# Substitutions in a minibinder against BioD

The target is ATP-dependent dethiobiotin synthetase BioD from Gammaproteobacteria.

Target sequence: MNHAWTPTGLFVTATDTGTGKTTLASQLAAALHARGSCVRVRKPVESGCAHDEDGNLLPADALALQRAAGERESLEAVAPYRLSAALSPARAAALEGISLTLDKLERACLVGGRQGDFLLVEGAGGFYSPLASDGLNADLASRLRLPLLILAPDRLGVIGHVLLTLEAAARRGLDVAGVVLNRLPDPERPAQLDNATELSALTPDTPLYSVADTDGMAPLAAALAEHLIR

Starting binder: MLREEFILERKGVEYSAVVLRFKNEKGNWVLELYVFPTDDPENVVFQFVRESKRFQWYTVHFSLAALREYFGPSLDEEEFLRRVGR

This is the structural model for those sequences.
């Protein structure tokens, strides 16, 4: 039998891009690290990277994760595939002539891990967004067998997107550690909107969180870190 | 039905932290935590909702950890556990 690492961890995904995945994942990594956990953070592929003064690609999400986890691992361990085009990783890799497969991404996530480590993987875009030439974020999460932490914008209309994502997770046999409704700026928000309560009635057994931007994420991250270490 | 309210302070602002625990019409247990400025209850800063067939006691400690992080010294943790953990 192989002695390969069978990780405990979370796959941080979303209903769409721009939902706050990196902010929450970074705060969770920092909370786990502060509590003595050996957290291994991964953004195995990052597209839309800016260039530094030497022309190297700077993966902003991966750098935030690396810093939050205590800078224990190199940037190459956190984000070996860095792409310039601000497109899905699958499309960006194709344009840049980079061979990007689920096998490569899975291996990148597992490199250096040891039994007892906590693997924290941040996806790119949403759960069903293309990630590699041969699959979606969902396919990587399935290969890693990681429970999902799902972010969604806490706006009118999000319930359908969350339900579709939960159905996709269930179809793949993936556990959902929780759904985080992130209240991004929304001047048109109805006064009585309460997506978390409404979703609770529709999806019993799924932990639901609603946070007001960055200030609300810290208590969530701390509570999650304490729960996960137990 | 349990309903406990805590008045807490953060950065000079007074907040209400409300914990509800009840069995709904479907027979499921529900824990809810709401945190909002006392004078602006529609501005919920943090909300946790857990519905399940059996009450999940970890949710009390989860709520405590979230409140500890957000409010720090304003929170009396022993009082929280005494009032919410019964």
């Amino acid at each position: 039998m192989n002695h390969a690492w069978t990780p405990t961890g979370l796959f941080v995904t979303a209903t769409d891009t721009g939902t706050g995945k990196t902010t929450l994942a970074s705060q969770l990594a920092a909370a786990l690290h502060a509590r003595g956990s050996c957290v291994r953070v991964r953004k195995p592929v990052e597209s839309g990277c800016a260039h530094d003064e030497d022309g190297n690609l700077l993966p902003a999400d991966a750098l935030a994760l690396q810093r939050a986890a205590g800078e224990r691992e190199s940037l190459e361990a956190v984000a070996p595939y860095r792409l310039s085009a601000a497109l899905s990783p699958a499309r960006a890799a194709a344009l840049e002539g980079i061979s990007l497969t689920l096998d490569k991404l899975e291996r990148a996530c597992l490199v250096g891990g040891r039994q007892g480590d906590f693997l924290l993987v941040e996806g790119a875009g949403g759960f069903y967004s293309p990630l590699a030439s041969d699959g979606l974020n969902a396919d990587l999460a399935s290969r890693l067998r990681l429970p999902l932490l799902i972010l969604a914008p806490d706006r009118l209309g999000v319930i359908g997107h969350v339900l579709l994502t939960l159905e996709a997770a269930a179809r793949r046999g993936l556990d959902v550690a929780g759904v985080v409704l992130n209240r991004l700026p929304d001047p048109e928000r109805p006064a009585q909107l309460d997506n978390a309560t409404e979703l609770s009635a529709l999806t019993p057994d799924t932990p639901l969180y609603s946070v007001a931007d960055t200030d609300g994420m810290a208590p969530l991250a701390a509570a999650l870190a304490e729960h996960l270490i137990r | 039905m349990l309903r406990e309210e805590f008045i807490l302070e953060r950065k000079g602002v007074e907040y209400s932290a409300v914990v509800l625990r009840f069995k709904n019409e479907k027979g499921n247990w529900v824990l809810e935590l709401y945190v909002f400025p006392t004078d602006d209850p529609e501005n919920v800063v943090f909300q946790f909702v857990r519905e399940s067939k059996r009450f999940q006691w970890y949710t009390v400690h989860f709520s405590l950890a979230a409140l500890r992080e957000y409010f720090g010294p304003s929170l009396d943790e022993e009082e929280f556990l005494r009032r919410v953990g019964r």

All structures and binding outcomes here are computed predictions, with no measurements behind them.

## The pairing strand and its neighbours

The starting binder is the current lead, and the first variant is p.Phe46Asn. Binder Phe46 sits on strand 4, which pairs with a target strand, and rests against target Val211 and Leu220. Of the two, the lead is predicted to be the far better binder. The variant cannot be placed reliably on the target, probably because a small polar amide suits this hydrophobic patch poorly.

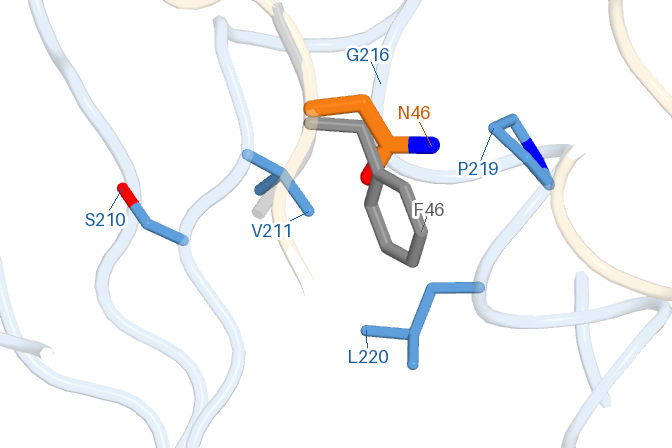
Binder p.Phe46Asn, laid onto the earlier pose near target Val211 and Leu220, with the old side chain gray, the new one orange and target residues blue. These views use one predicted model apiece and draw its polar contacts as dashes; the description keeps to bonds found in a majority of the models.

Next, p.Phe46Trp replaces the same ring on target Val211 and Leu220. If you make it, predicted binding stays put, and Phe46 stays too. Tryptophan touches target Val211, Gly216 and Pro219, suggesting that a larger aromatic fits without adding much.

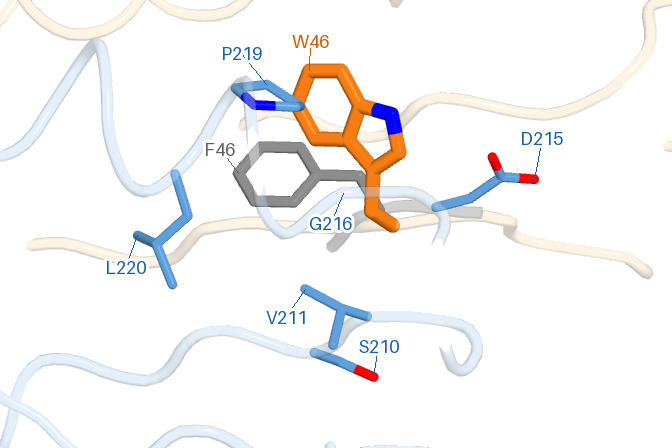
Binder p.Phe46Trp beside target Val211, Gly216 and Pro219.

In p.Glu42Lys + p.Phe48Ile, the original loop glutamate grazes target Arg183 and Ala191, while the strand phenylalanine lies on target Tyr209. The computed verdict is destabilizing for binding, so neither is kept. Ile48 still meets Tyr209 and Lys42 brushes Arg183, but hydrogen bonds to target Arg183, Asp194 and Thr197 disappear. Either the lost ring or a positive charge near arginine could be responsible.

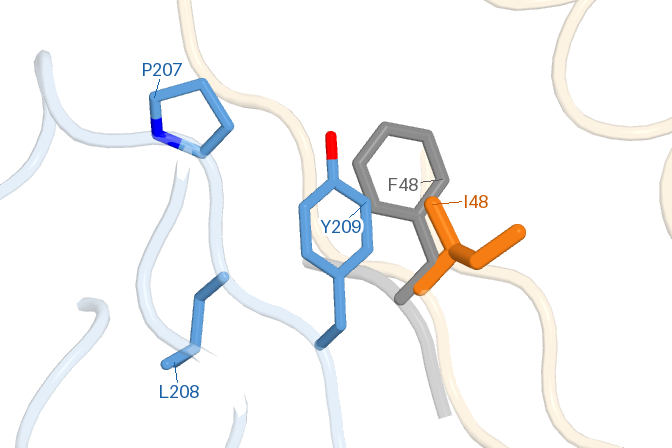
Binder p.Phe48Ile beside target Tyr209.

Variant p.Tyr34Arg + p.Tyr58Trp changes a strand 3 residue hydrogen-bonded to target Thr197 and a helix 1 residue against target His227. Here's the deal: it is predicted to bind better, and becomes the current lead. Arg34 has no steady target partner, while Trp58 keeps the His227 contact. The broader indole may cover that surface better, but neither substitution is tested alone.

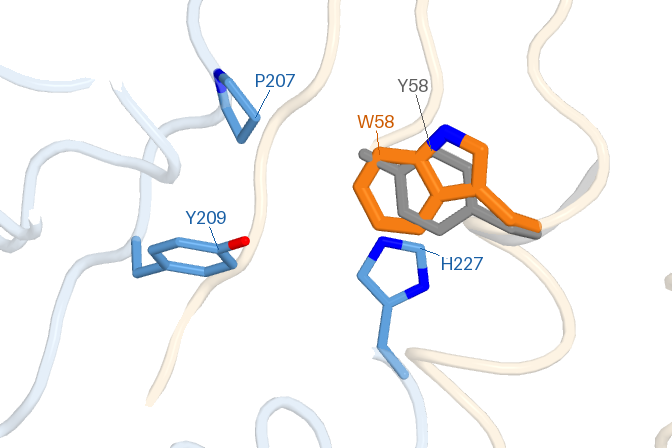
Binder p.Tyr58Trp beside target Pro207 and His227.

With p.Arg50Glu + p.Glu69Lys, two charges are reversed: the strand arginine lies on target Pro207, and the helix glutamate on target Ala218, Pro219 and Ala222. Modelled binding is far looser than the lead's, and the pair is dropped. No reliable bound arrangement emerges. Repulsion is plausible, with Glu50 near target Asp205 and Lys69 near target Arg35.

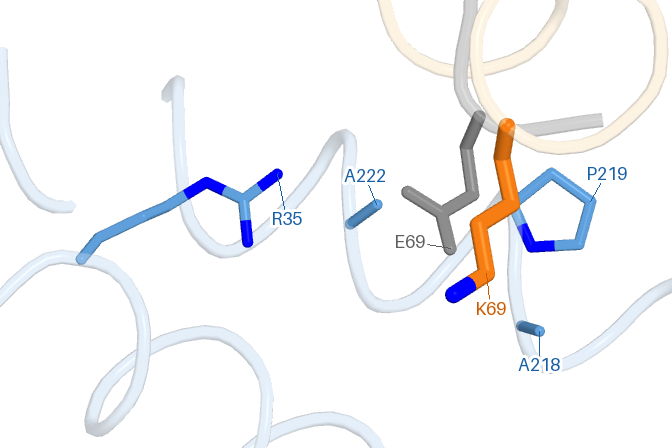
Binder p.Glu69Lys beside target Arg35, Pro219 and Ala222.

Substitution p.Lys26Leu replaces a loop lysine that only skims target Ala201. The predicted result is parity with the lead, which is retained. Leu26 makes no lasting target contact, so this position looks peripheral.

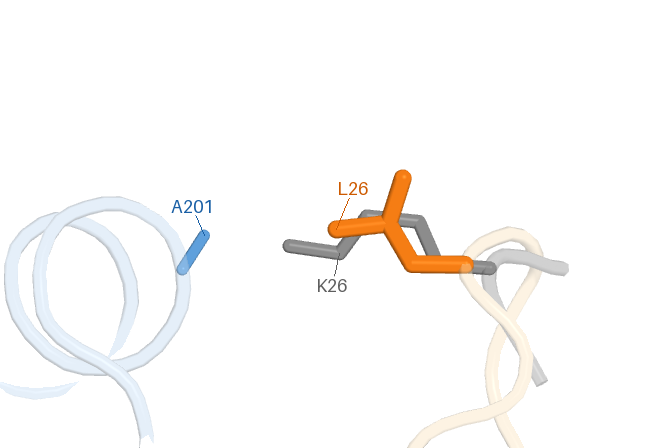
Binder p.Lys26Leu near target Ala201.

## Where strand and helix meet

Variant p.Lys26Ser + p.Phe62Val changes that lysine along with a helix ring touching target Tyr209, Ala223, Leu224 and His227. Of the two designs, the lead is the better predicted binder and stays. Ser26 has no steady partner. Val62 touches target Ala223, Glu226 and His227 but misses Tyr209 and Leu224, and binder Arg68 loses its salt bridge to Glu226. Shorter reach may matter in this background, though the pair does not isolate it.

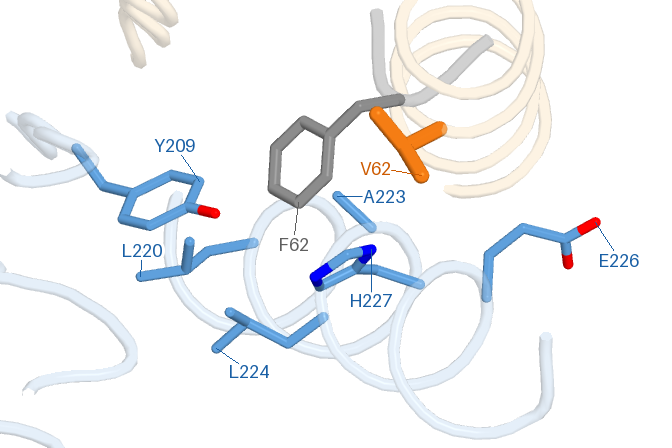
Binder p.Phe62Val among target Tyr209, Ala223 and His227.

In p.Phe46Ile + p.Phe62Ala, that helix ring is replaced together with Phe46, now on target Val211, Gly216 and Pro219. Make both and predicted binding goes down, so neither carries forward. Ile46 keeps Gly216 and Pro219 but loses Val211, and Ala62 reaches only target Ala223. The smaller side chains probably underfill the hydrophobic centre.

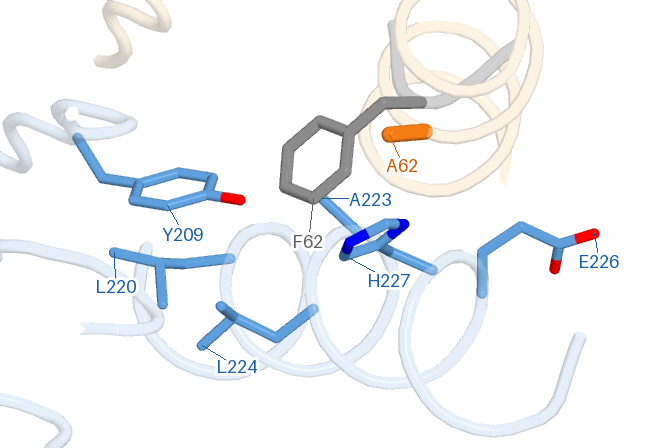
Binder p.Phe62Ala among target Tyr209, Ala223 and Leu224.

Substitution p.Phe48Leu exchanges the strand ring lying on target Tyr209. The computed verdict is neutral, and Phe48 remains. Leucine holds the same contact, so an aromatic seems unnecessary here. The earlier loss with isoleucine might reflect its different branching or the accompanying Lys42.

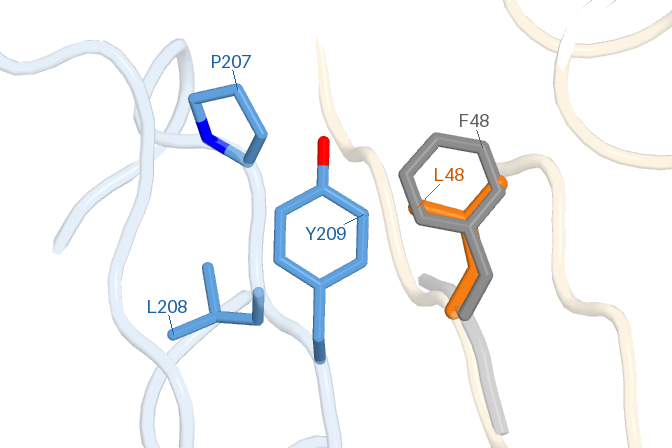
Binder p.Phe48Leu beside target Tyr209.

Variant p.Gln47Leu + p.Arg50Tyr alters two strand residues: Gln47 shares a backbone hydrogen bond with target Ser210, and Arg50 leans on target Pro207. This one is expected to bind better, and becomes the current lead. Leu47 keeps the bond and also packs against Ser210, while Tyr50 spreads over target Asp205, Thr206 and Pro207. Binder Glu51 gains a backbone hydrogen bond to Asp205. Together, the substitutions may seat the strand more snugly.

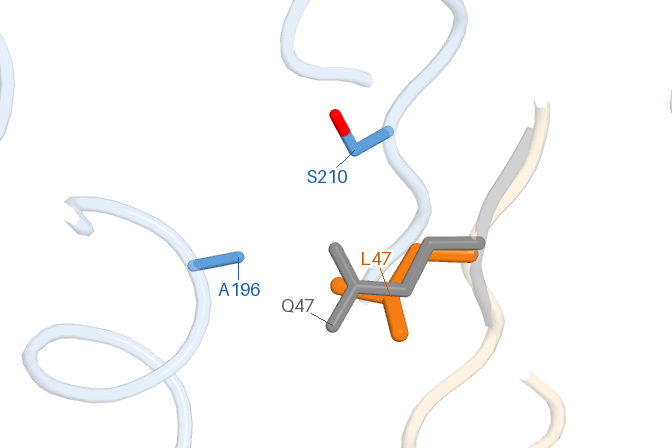
Binder p.Gln47Leu beside target Ala196 and Ser210.

On the helix, p.Phe62Val + p.Tyr70Ile replaces one ring against target Tyr209, Ala223, Leu224 and His227, and another against target Asp215 and Pro219. Modelled binding is on par with the lead, which stands. Val62 retains Ala223 and His227, and Ile70 only Pro219. The contacts do not explain why this thinner packing is tolerated.

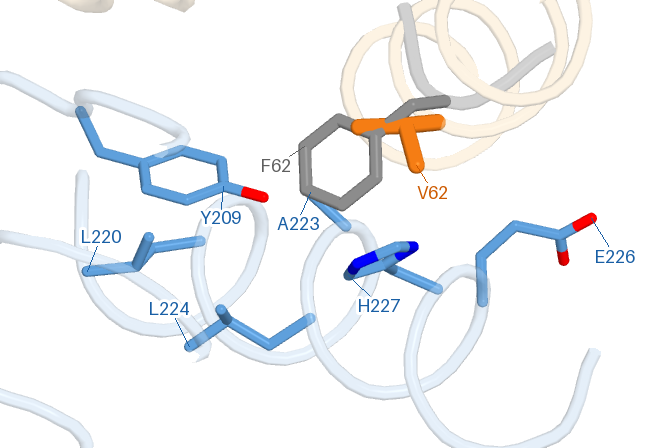
Binder p.Phe62Val near target Ala223 and His227.

Substitution p.Ala66Phe changes a helix alanine resting on target Pro219. The predicted result is a gain in binding, making this the current lead. Phe66 reaches target Leu220 as well as Pro219, probably filling hydrophobic space that a methyl group leaves open. Elsewhere, binder Arg10 and Lys11 engage target Asp215, and binder Leu47 shifts its packing from target Ser210 to Ala196.

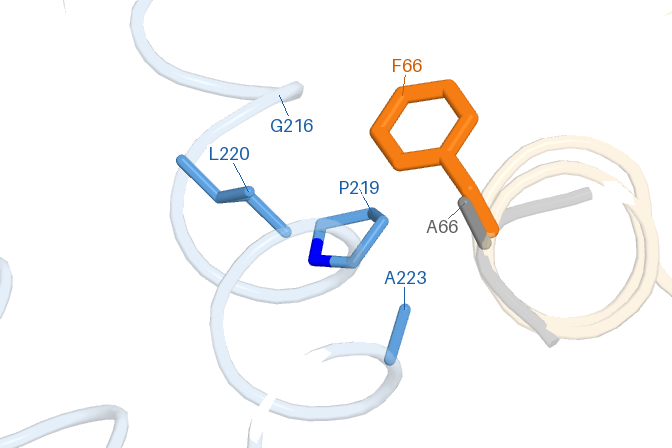
Binder p.Ala66Phe beside target Pro219 and Leu220.

## Position 47 and the helix face

In p.Leu47Lys + p.Ala65Ser, the original leucine touches target Ala196 and pairs with the backbone of target Ser210, while the helix alanine meets target Ala223. Between variant and lead, neither is the better predicted binder, so the lead stays. Lys47 keeps the backbone bond, forms a salt bridge with target Asp194 and hydrogen-bonds to target Thr197. Ser65 adds a hydrogen bond to target Glu226. The cost of stripping water from these groups may cancel their benefit.

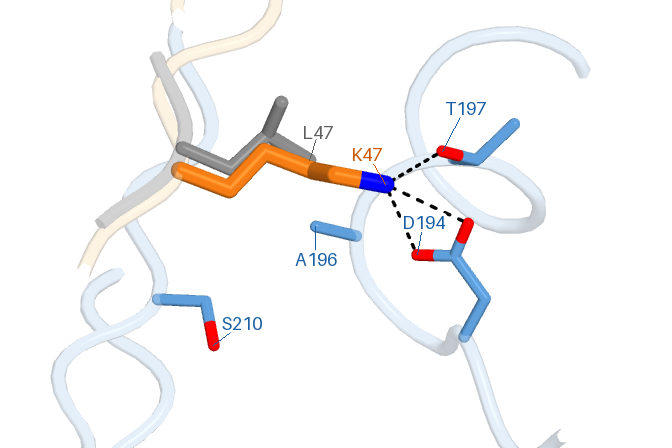
Binder p.Leu47Lys beside target Asp194 and Thr197.

Variant p.Leu47Met + p.His61Asp changes the same leucine and a helix histidine that hardly reaches target Arg230. If you make it, predicted binding holds level, and the lead is unchanged. Met47 lies along target Asp194, Ala196 and Thr197, while Asp61 has no steady target contact. Methionine seems simply to stand in for leucine.

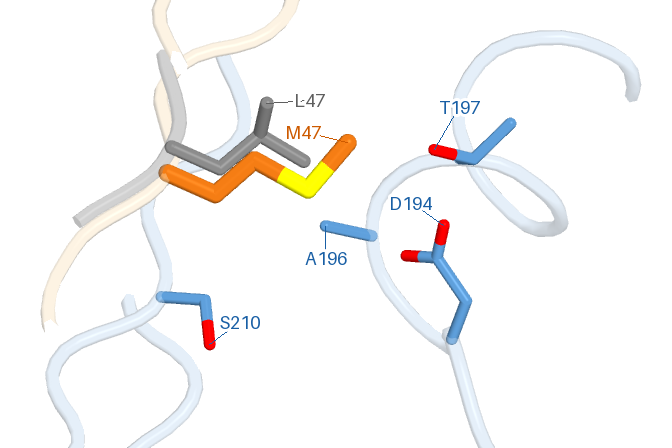
Binder p.Leu47Met beside target Asp194, Ala196 and Thr197.

Substitution p.Phe66Tyr adds a hydroxyl to the ring on target Pro219 and Leu220. The computed verdict is neutral, and Phe66 is kept. Tyrosine makes the same contacts, suggesting that the ring does the work.

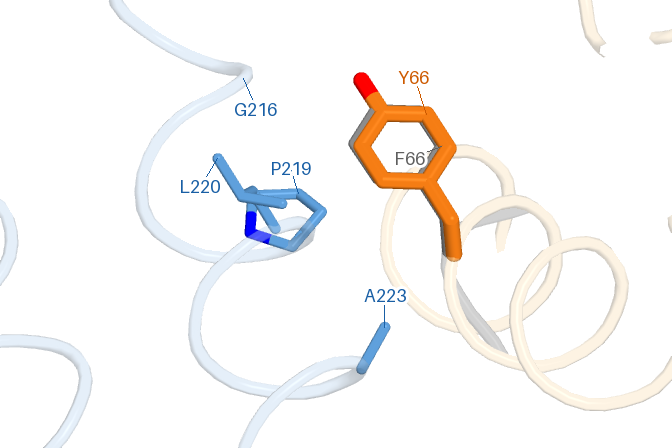
Binder p.Phe66Tyr beside target Pro219 and Leu220.

On its own, p.Leu47Met replaces the leucine against target Ala196. The upshot is about the same predicted binding, so it is not adopted. Met47 also reaches target Thr197, and binder Arg34 gains polar contacts with target Asp194 and Thr197. Extra contacts on this patch apparently add little.

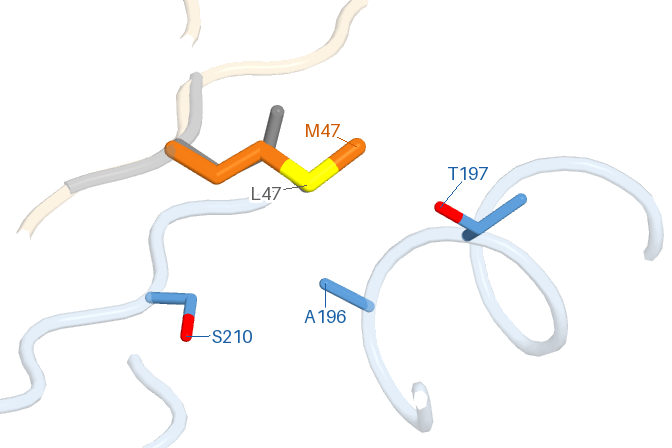
Binder p.Leu47Met beside target Ala196, Thr197 and Ser210.

Variant p.Leu47Gln + p.Thr59Leu swaps the leucine on target Ala196 back to glutamine and changes a helix threonine with no steady target contact. Modelled binding is on par with the lead, which remains. Gln47 keeps Ala196 and hydrogen-bonds to target Asp194 and Thr197, while Leu59 finds no partner. This hints that Tyr50 matters more in the earlier gain, although the background differs.

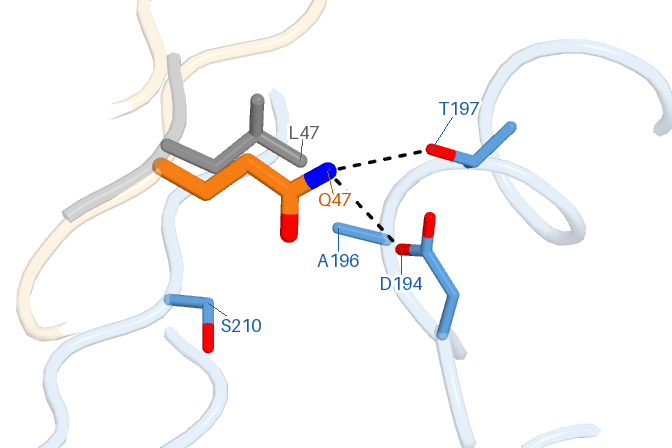
Binder p.Leu47Gln beside target Asp194, Ala196 and Thr197.

## The whole interface

The best design carries p.Tyr34Arg + p.Gln47Leu + p.Arg50Tyr + p.Tyr58Trp + p.Ala66Phe. It is predicted to bind far better than the start, with a confidently modelled interface.

Final binder: MLREEFILERKGVEYSAVVLRFKNEKGNWVLELRVFPTDDPENVVFLFVYESKRFQWWTVHFSLAFLREYFGPSLDEEEFLRRVGR

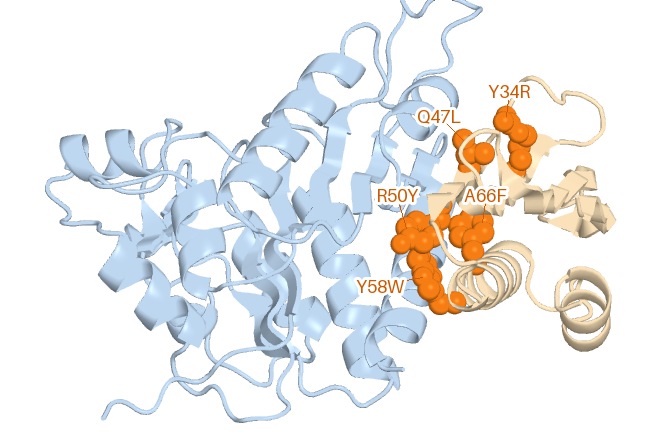
The final complex, with the target pale blue, the binder pale orange and side chains that differ from the start as orange spheres.

The predictions favor a binder strand whose residues 45, 47, 49 and 51 pair with the backbone of target Ala212, Ser210, Leu208 and Asp205. Beside it, they favor large hydrophobic side chains over target Tyr209, Val211 and the helix face from Pro219 to Leu224. That means Phe or Trp at binder position 46, Phe or Leu at 48, and Phe or Tyr at 66. Phe is the safer choice at 62, though Val is tolerated in one combination.

Toward the edge, binder Tyr50 and Trp58 cover the region around target Pro207, each arriving as half of a favorable pair. Binder position 47 accepts Leu, Met, Lys or Gln, and extra polar contacts there bring no predicted gain. The predictions argue against a small polar residue at 46, shrinking 46 and 62 together, combining Lys42 with Ile48, and reversing the charges at 50 and 69 together.